# Binding the helix and strand edge of a DUF3887 protein

The surface covered by this minibinder on its target, a DUF3887 domain-containing protein from Bacteroidota, consisted of a helix and the neighbouring edge of a β-sheet. It offered backbone groups for strand pairing and hydrophobic side chains bordered by charged ones. All structures and effects on binding described here were inferred by computation, and none was measured.

Target sequence: MKKYGLQLILFTGLIFTLTQCQSAKKGEEFVNGFFIAIMNQNYEKAVDMIDLPAIGNSTDILQQVQLIGNNPINGQLKRFKKGMGFNTNIKNGVTTVELDYKLTYENGENVVHVVTRDKGDGFKIVSVQ

Starting binder sequence: DDYEYDAYDLALEIFSAVMEILMAKERPNGLYDANMRMDGEEEDDGIRFRARFTFSNDDRRVEYELELIIDKDGEIIFFTIKRV

Backbone model:
């Protein structure tokens, strides 16, 4: 305790000053919201969270999102867990956040790599692989 | 379980705050592009989180390396930062 007194005080003051400007953490919160929407079967909301131009012209994004939540082989998505890795990049005012998630289904598990991006008007999902 | 999630969240908050400070330091030097990569590894006395910060433009870059250990009580028991 005493061995970290000054450093801890500096950290505590720093954290209070900067906590509301952490776009990297907002990217994680956005991805959590995407999977929560899917688990609640609110697929329309999940589709609204996707950057449709970035994904290209897939003919049915709704179907792809539904397959994340209700896999024909593994069943229904039951929970998700973020991994320990985190990557964020800020270039030309664009924030890109990359995360790994473990998705636990009724009959299996899958690990996906999620990319989300904020171009200045809020985060959108760019990739789930 | 809850300890790993709580430690991860604390580490991410700290490293994100440090990223903001270092961006403010390096932008006047023309280094407008920023990257942070973070991960964690369990150890006997806690979880060791490492982060590498890169600030760059087309011509040059500056890098920082951070380490942080958060113990099972949620306390920071080790912290270093250095320019590499």
């Amino acid at each position: 305790m005493k061995k970290y007194g000054l450093q801890l005080i500096l950290f505590t003051g720093l954290i209070f000053t900067l906590t509301q400007c952490q776009s990297a953490k907002k990217g994680e919160e956005f991805v959590n919201g995407f999977f929560i929407a899917i688990m609640n079967q609110n697929y329309e909301k999940a589709v609204d969270m996707i950057d449709l131009p970035a994904i290209g012209n897939s003919t049915d994004i709704l179907q792809q999102v539904q397959l994340i939540g209700n896999n024909p082989i593994n069943g229904q998505l039951k929970r998700f867990k973020k991994g320990m890795g985190f990557n964020t990049n800020i270039k030309n005012g664009v924030t890109t956040v990359e995360l790994d998630y473990k998705l636990t289904y009724e009959n299996g598990e899958n690990v996906v790599h999620v990319v989300t991006r904020d171009k200045g008007d809020g985060f959108k999902i760019v990739s789930v692989q | 379980d809850d300890y790993e999630y709580d430690a991860y969240d604390l580490a991410l908050e700290i490293f994100s705050a440090v990223m903001e400070i270092l961006m403010a330091k390096e932008r006047p030097n023309g280094l407008y592009d920023a990257n942070m990569r973070m991960d964690g590894e369990e150890e006997d006395d806690g979880i060791r989180f490492r982060a590498r910060f890169t600030f760059s433009n087309d011509d040059r870059r500056v890098e920082y390396e951070l380490e942080l250990i958060i113990d099972k009580d949620g306390e920071i028991i080790f912290f270093t930062i250095k320019r590499v």

In the starting model, the binder's first strand paired through A34, M36 and M38 with the backbone of target I90, T88 and F86. Its first helix lay alongside, running from target K81, K82 and M84, past K25 and F86, to L18 and I90. Each variant was made from the running best and compared with it, and every swap refers to a binder position.

## The paired strand and the helix beside it

N35D, in the first strand, ranked worse than the starting design. The asparagine had formed hydrogen bonds with target N87 and the backbone of T88, whereas the aspartate bonded to target N89. An amide can donate hydrogen bonds and a carboxylate cannot, which may explain the change of partners.

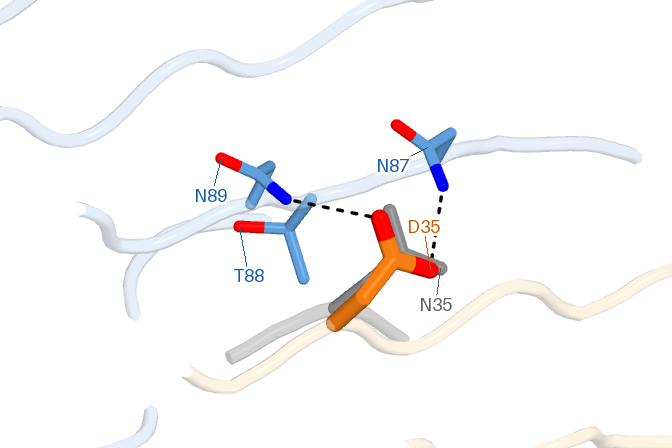
N35D beside target N87, T88 and N89, with the old side chain in gray, the new one in orange and target residues in blue. In every panel, a dashed line is a polar contact in that particular model; the text follows the consensus of the predictions, so the two can differ.

Y8W+I14Y+N35H+I47E underperformed badly in silico, and the binder could no longer be placed reliably. Y8 had rested against target K82 and M84, and N35 had bonded across the paired strands, while I47 only grazed target M84 and I14 had no stable contact. Added bulk or a charge in a hydrophobic position could have been responsible, but the swaps were not separated.

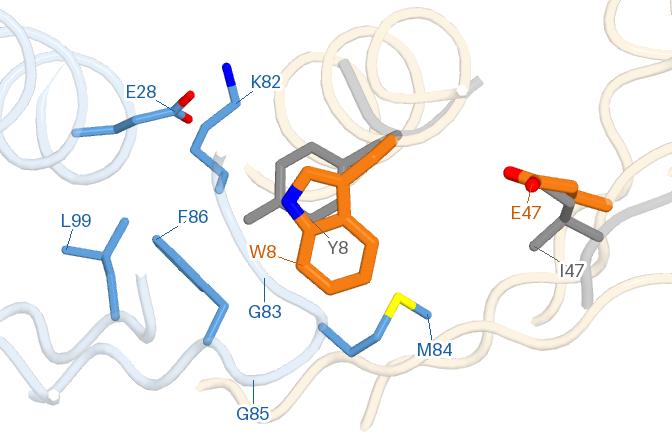
Y8W and I47E with target E28, K82, M84, F86 and neighbouring residues.

With E13D+E20D, the modelled interaction got stronger, and this variant became the running best. Both swaps shortened an acidic side chain in the first helix. D13 formed a salt bridge with target K25, replacing a backbone hydrogen bond to Q22, and D20 settled against target C21, which E20 had scarcely reached. Binder Y8 also gained packing and a hydrogen bond with target E28, while D9 no longer sat close to that like charge. The shorter acids seem to have suited the target helix, although neither can be credited alone.

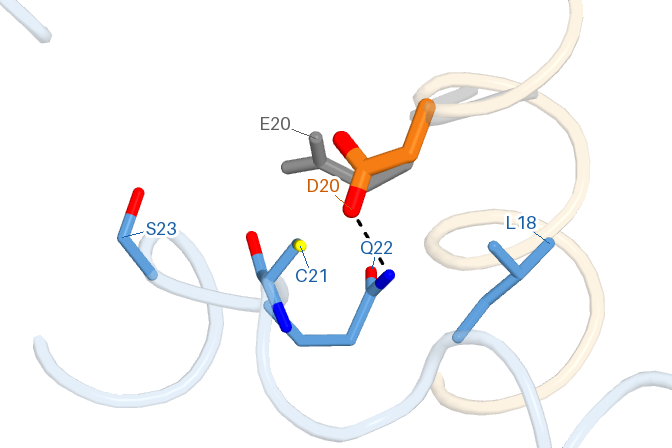
E20D with target L18, C21, Q22 and S23.

D39P was predicted to be very harmful and left no dependable model of the complex. D39 had only brushed target M84 and G85, so the cause probably lay in the backbone. Proline lacks an amide hydrogen and restricts the chain, and here it directly followed the strand-pairing residue M38.

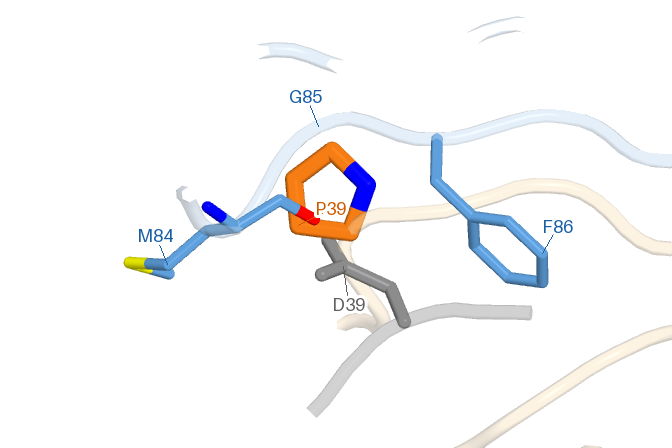
D39P beside target M84, G85 and F86.

Y5E+I21A+M36V+I77T ranked worse. V36 kept the backbone bond to target T88 and still touched F86, but lost methionine's packing against T88. The swaps at 5 and 21 removed marginal contacts, and position 77 had none to lose. The binder shifted, gaining a backbone bond from G40 to target M84 while Y8 parted from target E28. Valine's short reach may have contributed.

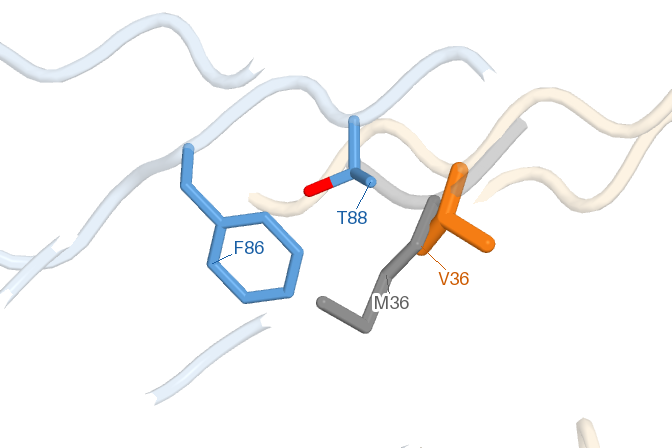
M36V with target F86 and T88.

The modelled interaction became much weaker with I14A+A17F+M23G+A34R. R34 retained the backbone bond to target I90, leaned against that residue and bonded to target Q20. However, G23 gave up methionine's contact with I90, neither A14 nor F17 engaged the target, and Y8 lost target E28. Glycine may also have destabilised the binder's helix.

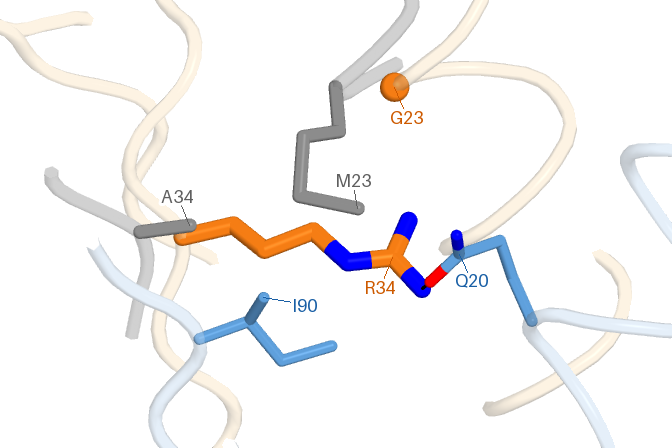
A34R and M23G with target Q20 and I90.

## The surface around target F86

L12Y+M36Y ranked far worse. Both tyrosines preserved the earlier contacts, Y12 with target K25 and F86 and Y36 with target F86 and T88, and Y12 added a hydrogen bond to the backbone of target A24. Elsewhere, E4 lost its salt bridge to target K81 and Y8 left target E28. Two large rings around F86 plausibly displaced the beginning of the binder's helix.

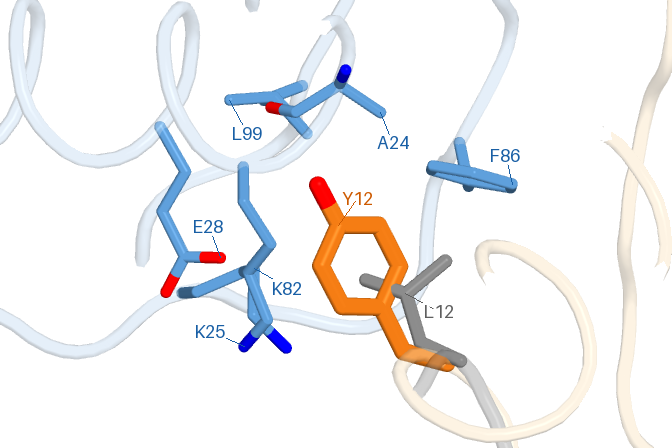
L12Y among target A24, K25, E28, K82, F86 and L99, with the old binder laid onto the new pose.

S16Y alone underperformed in silico. The serine had touched target Q22, while the tyrosine spread across C21, A24, K25 and F86. Despite this broader coverage, Y8 lost target E28, and D9 again approached that like charge. The ring apparently could not be accommodated among these neighbours without a cost further along the helix.

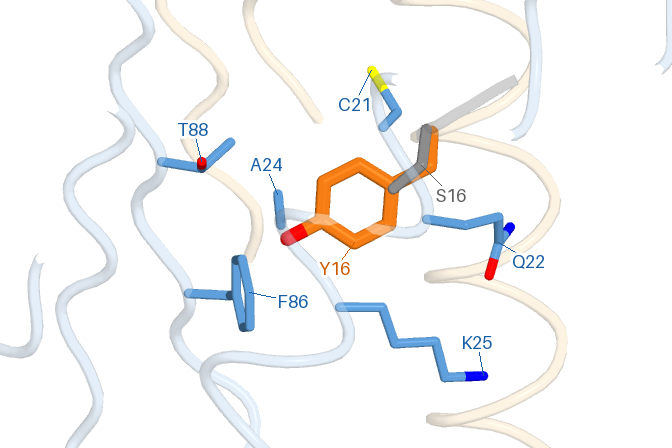
S16Y with target C21, Q22, A24, K25, F86 and T88.

M36L was predicted to be harmful. Leucine kept methionine's contacts with target F86 and T88, including the backbone bond, and binder M19 gained contact with target I90. These contacts do not explain the decline.

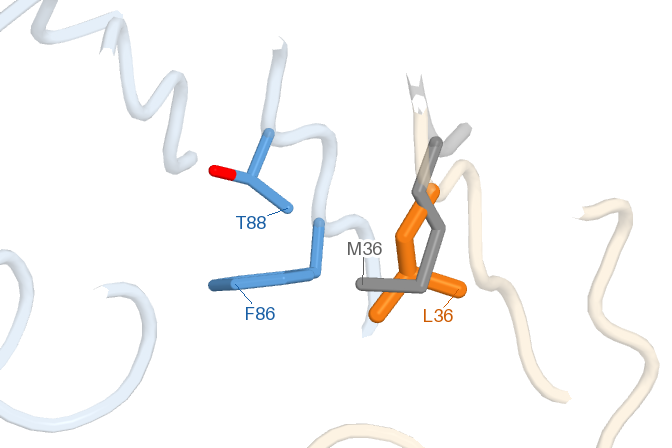
M36L against target F86 and T88.

## The rim of the interface and the sheet behind it

D33A ranked far worse, with no trustworthy placement of the binder. The aspartate had lain against target K91 at one end of the paired strand. No salt bridge was modelled there, but alanine may have removed a looser attraction to the lysine or altered the local conformation.

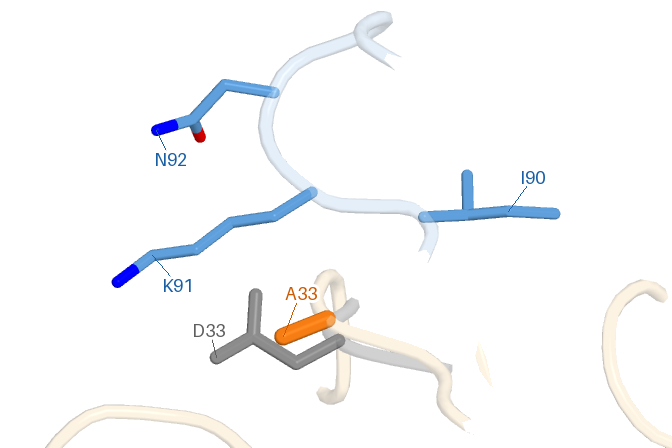
D33A beside target I90, K91 and N92.

E4Y+F78Y weakened the modelled interaction. Y4 still met target M84 but could not replace glutamate's salt bridge to K81, and position 78 had no steady contact before or after. Binder D9 also lost a salt bridge to target K25, and Y8 its packing against target E28. The missing charge at position 4 is a likely, though unisolated, cause.

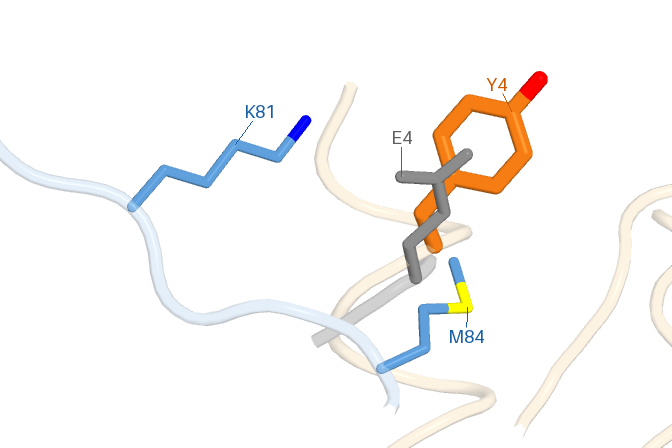
E4Y with target K81 and M84.

L66G outperformed the running best in silico and was carried forward with E13D+E20D. Neither residue at this position in the third strand made steady contact with the target. Elsewhere, D20 gained contact with target T19 and a hydrogen bond to the backbone of Q20, and D33 bonded to target N89. Removing the leucine may have let the binder settle differently, but the mechanism remained unclear.

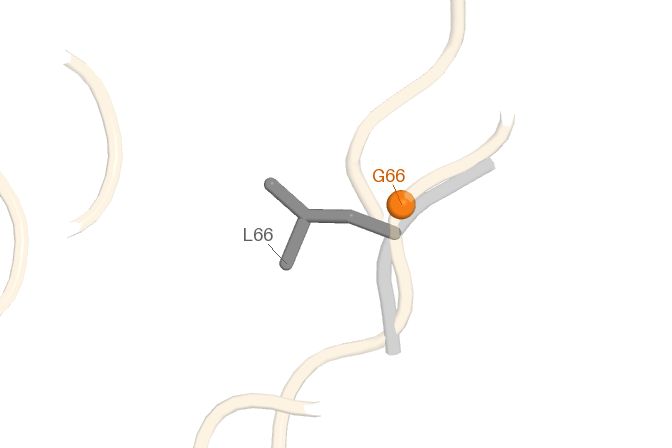
L66G, with no target residue near enough to be drawn.

## The binding face of the first helix

E4Q+L12A+I21A+M23R was predicted to be strongly harmful. Q4 lost target K81 and M84, while A12 lost target K25 and hardly reached F86. A21 gave up a faint contact with target L18, although R23 still lay against target I90. Y8 also separated from target E28. Removing charge and hydrophobic surface together probably loosened the helix's seating.

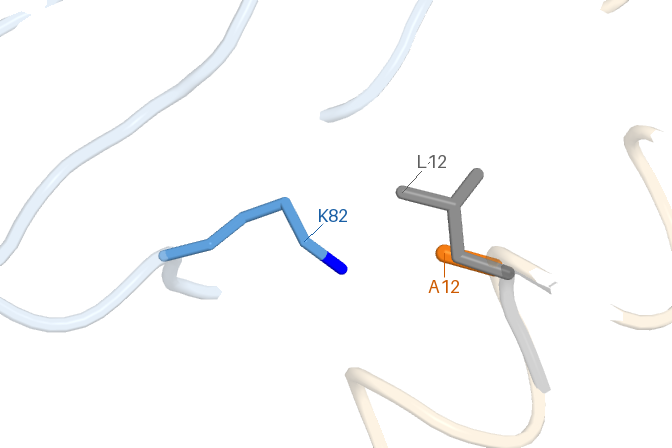
L12A and target K82, with the old binder laid onto the new pose.

S16Y, now in the presence of G66, again ranked worse. Where serine had touched target C21, tyrosine covered A24, K25, F86 and T88 and formed a hydrogen bond to T88. However, L12 lost target K25 and Y8 lost target E28. Positions 12 and 16 lie one helical turn apart, suggesting that leucine and tyrosine competed for space.

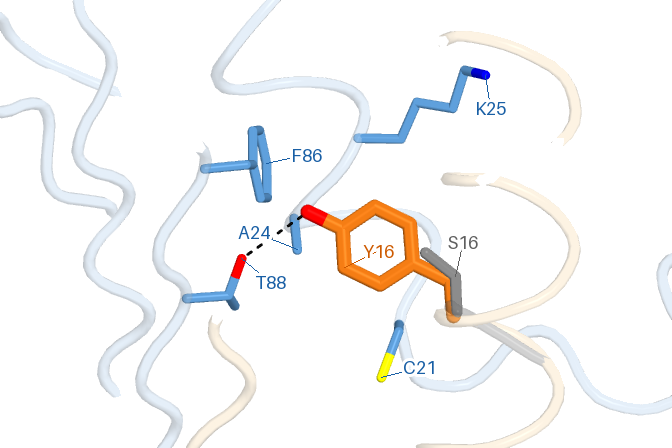
S16Y with target C21, A24, K25, F86 and T88, the old binder being overlaid on the new pose.

L12S+S16Y+M36L+I77T strengthened the modelled interaction and became the running best. Y16 covered target C21, A24, K25, F86 and T88 and bonded to T88, this time without Y8 losing target E28. S12 and L36 still touched target F86 but no longer packed against K25 and T88, respectively, and T77 made no steady contact. Y8 gained target F86, D9 a backbone hydrogen bond with target K25, and G40 a backbone pairing with target M84, although D20 lost target T19 and Q20 and M23 lost target I90.

Since S16Y and M36L had each ranked worse alone, their effects seem to have depended on their surroundings. A reasonable inference is that the small S12 made room for the ring, though no variant isolated that pair.

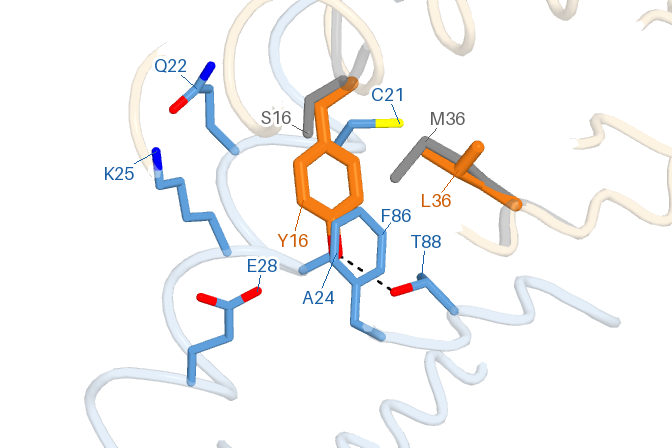
S16Y and M36L with target C21, Q22, A24, K25, E28, F86 and T88.

E4V+S12T underperformed in silico. V4 retained contact with target M84 but forfeited the salt bridge to K81, while T12 touched target F86 as serine had. Y8 lost its packing against target E28 and its hydrogen bond to K82, and D9 its bond with target K25. Either the lost charge or threonine's extra methyl group could have outweighed the packing gained elsewhere.

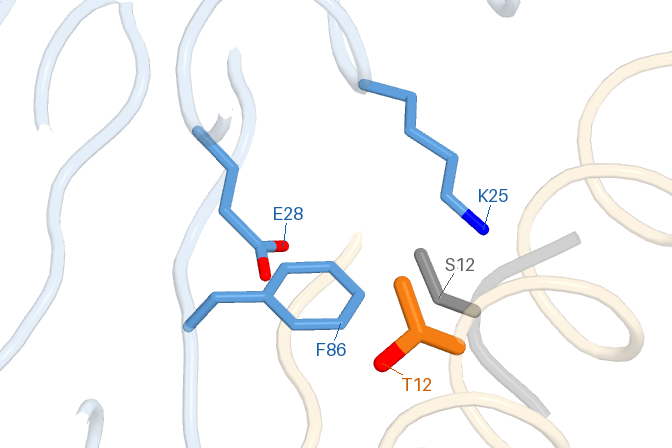
S12T with target K25, E28 and F86.

E4W+Y5V+D9A+F49A ranked worse. None of the new residues engaged the target steadily, whereas E4 had held target K81 and M84 and D9 had bonded with target K25. Y5 and F49 had made little or no contact. Y8 also lost its hydrogen bonds to target E28 and K82, suggesting that the polar network at this end of the helix had come apart.

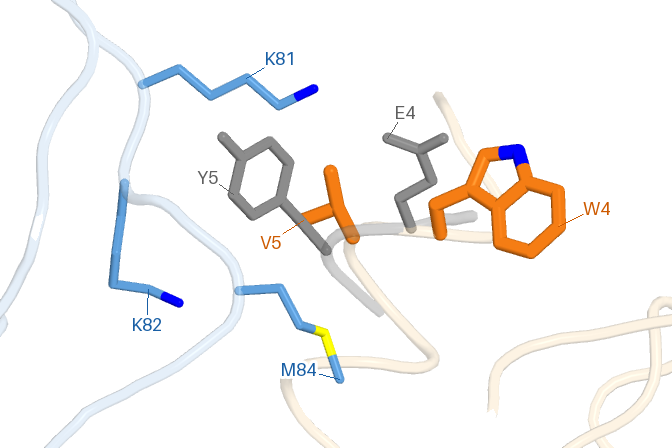
E4W and Y5V with target K81, K82 and M84.

## The interface as a whole

The best design overall carried L12S+E13D+S16Y+E20D+M36L+L66G+I77T. It ranked far better than the starting design, and its interface was predicted with confidence.

Final binder sequence: DDYEYDAYDLASDIFYAVMDILMAKERPNGLYDANLRMDGEEEDDGIRFRARFTFSNDDRRVEYEGELIIDKDGEITFFTIKRV

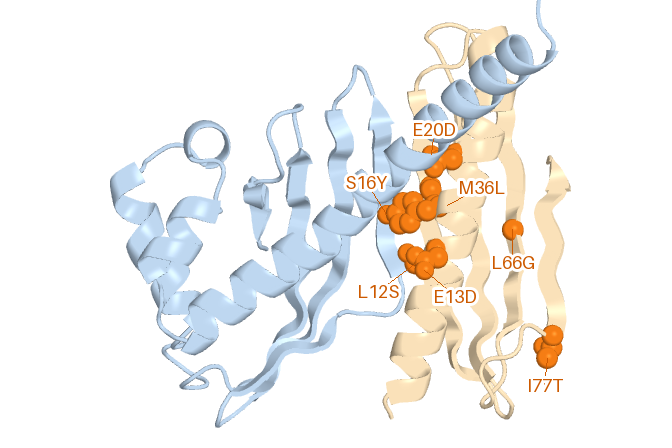
The final complex, with the target in pale blue, the binder in pale orange and side chains that differ from the start as orange spheres.

The predictions favored a binder that extended the target's sheet, pairing positions 34, 36, 38 and 40 with the backbone of target I90, T88, F86 and M84. Along this strand they preferred aspartate at 33 beside target K91, asparagine at 35 beside target N87, and an aliphatic side chain at 36, either methionine or leucine depending on its neighbours.

On the binder's helix, they favored glutamate at 4 for target K81, tyrosine at 8 between target E28, K82, M84 and F86, and short acids at 13 and 20 facing target K25 and C21. Tyrosine at 16 spanned the target's helix and strand, but was favored only in a combination that included serine at 12.

The models argued against proline in the paired strand, alanine at 33 and aspartate at 35. Less directly, because other swaps accompanied them, they disfavored removing the charge at 4 or placing large rings at both 12 and 36. Many variants that ranked worse gained contacts while disturbing the one between binder Y8 and target E28, so the predictions favored added packing that left this contact intact.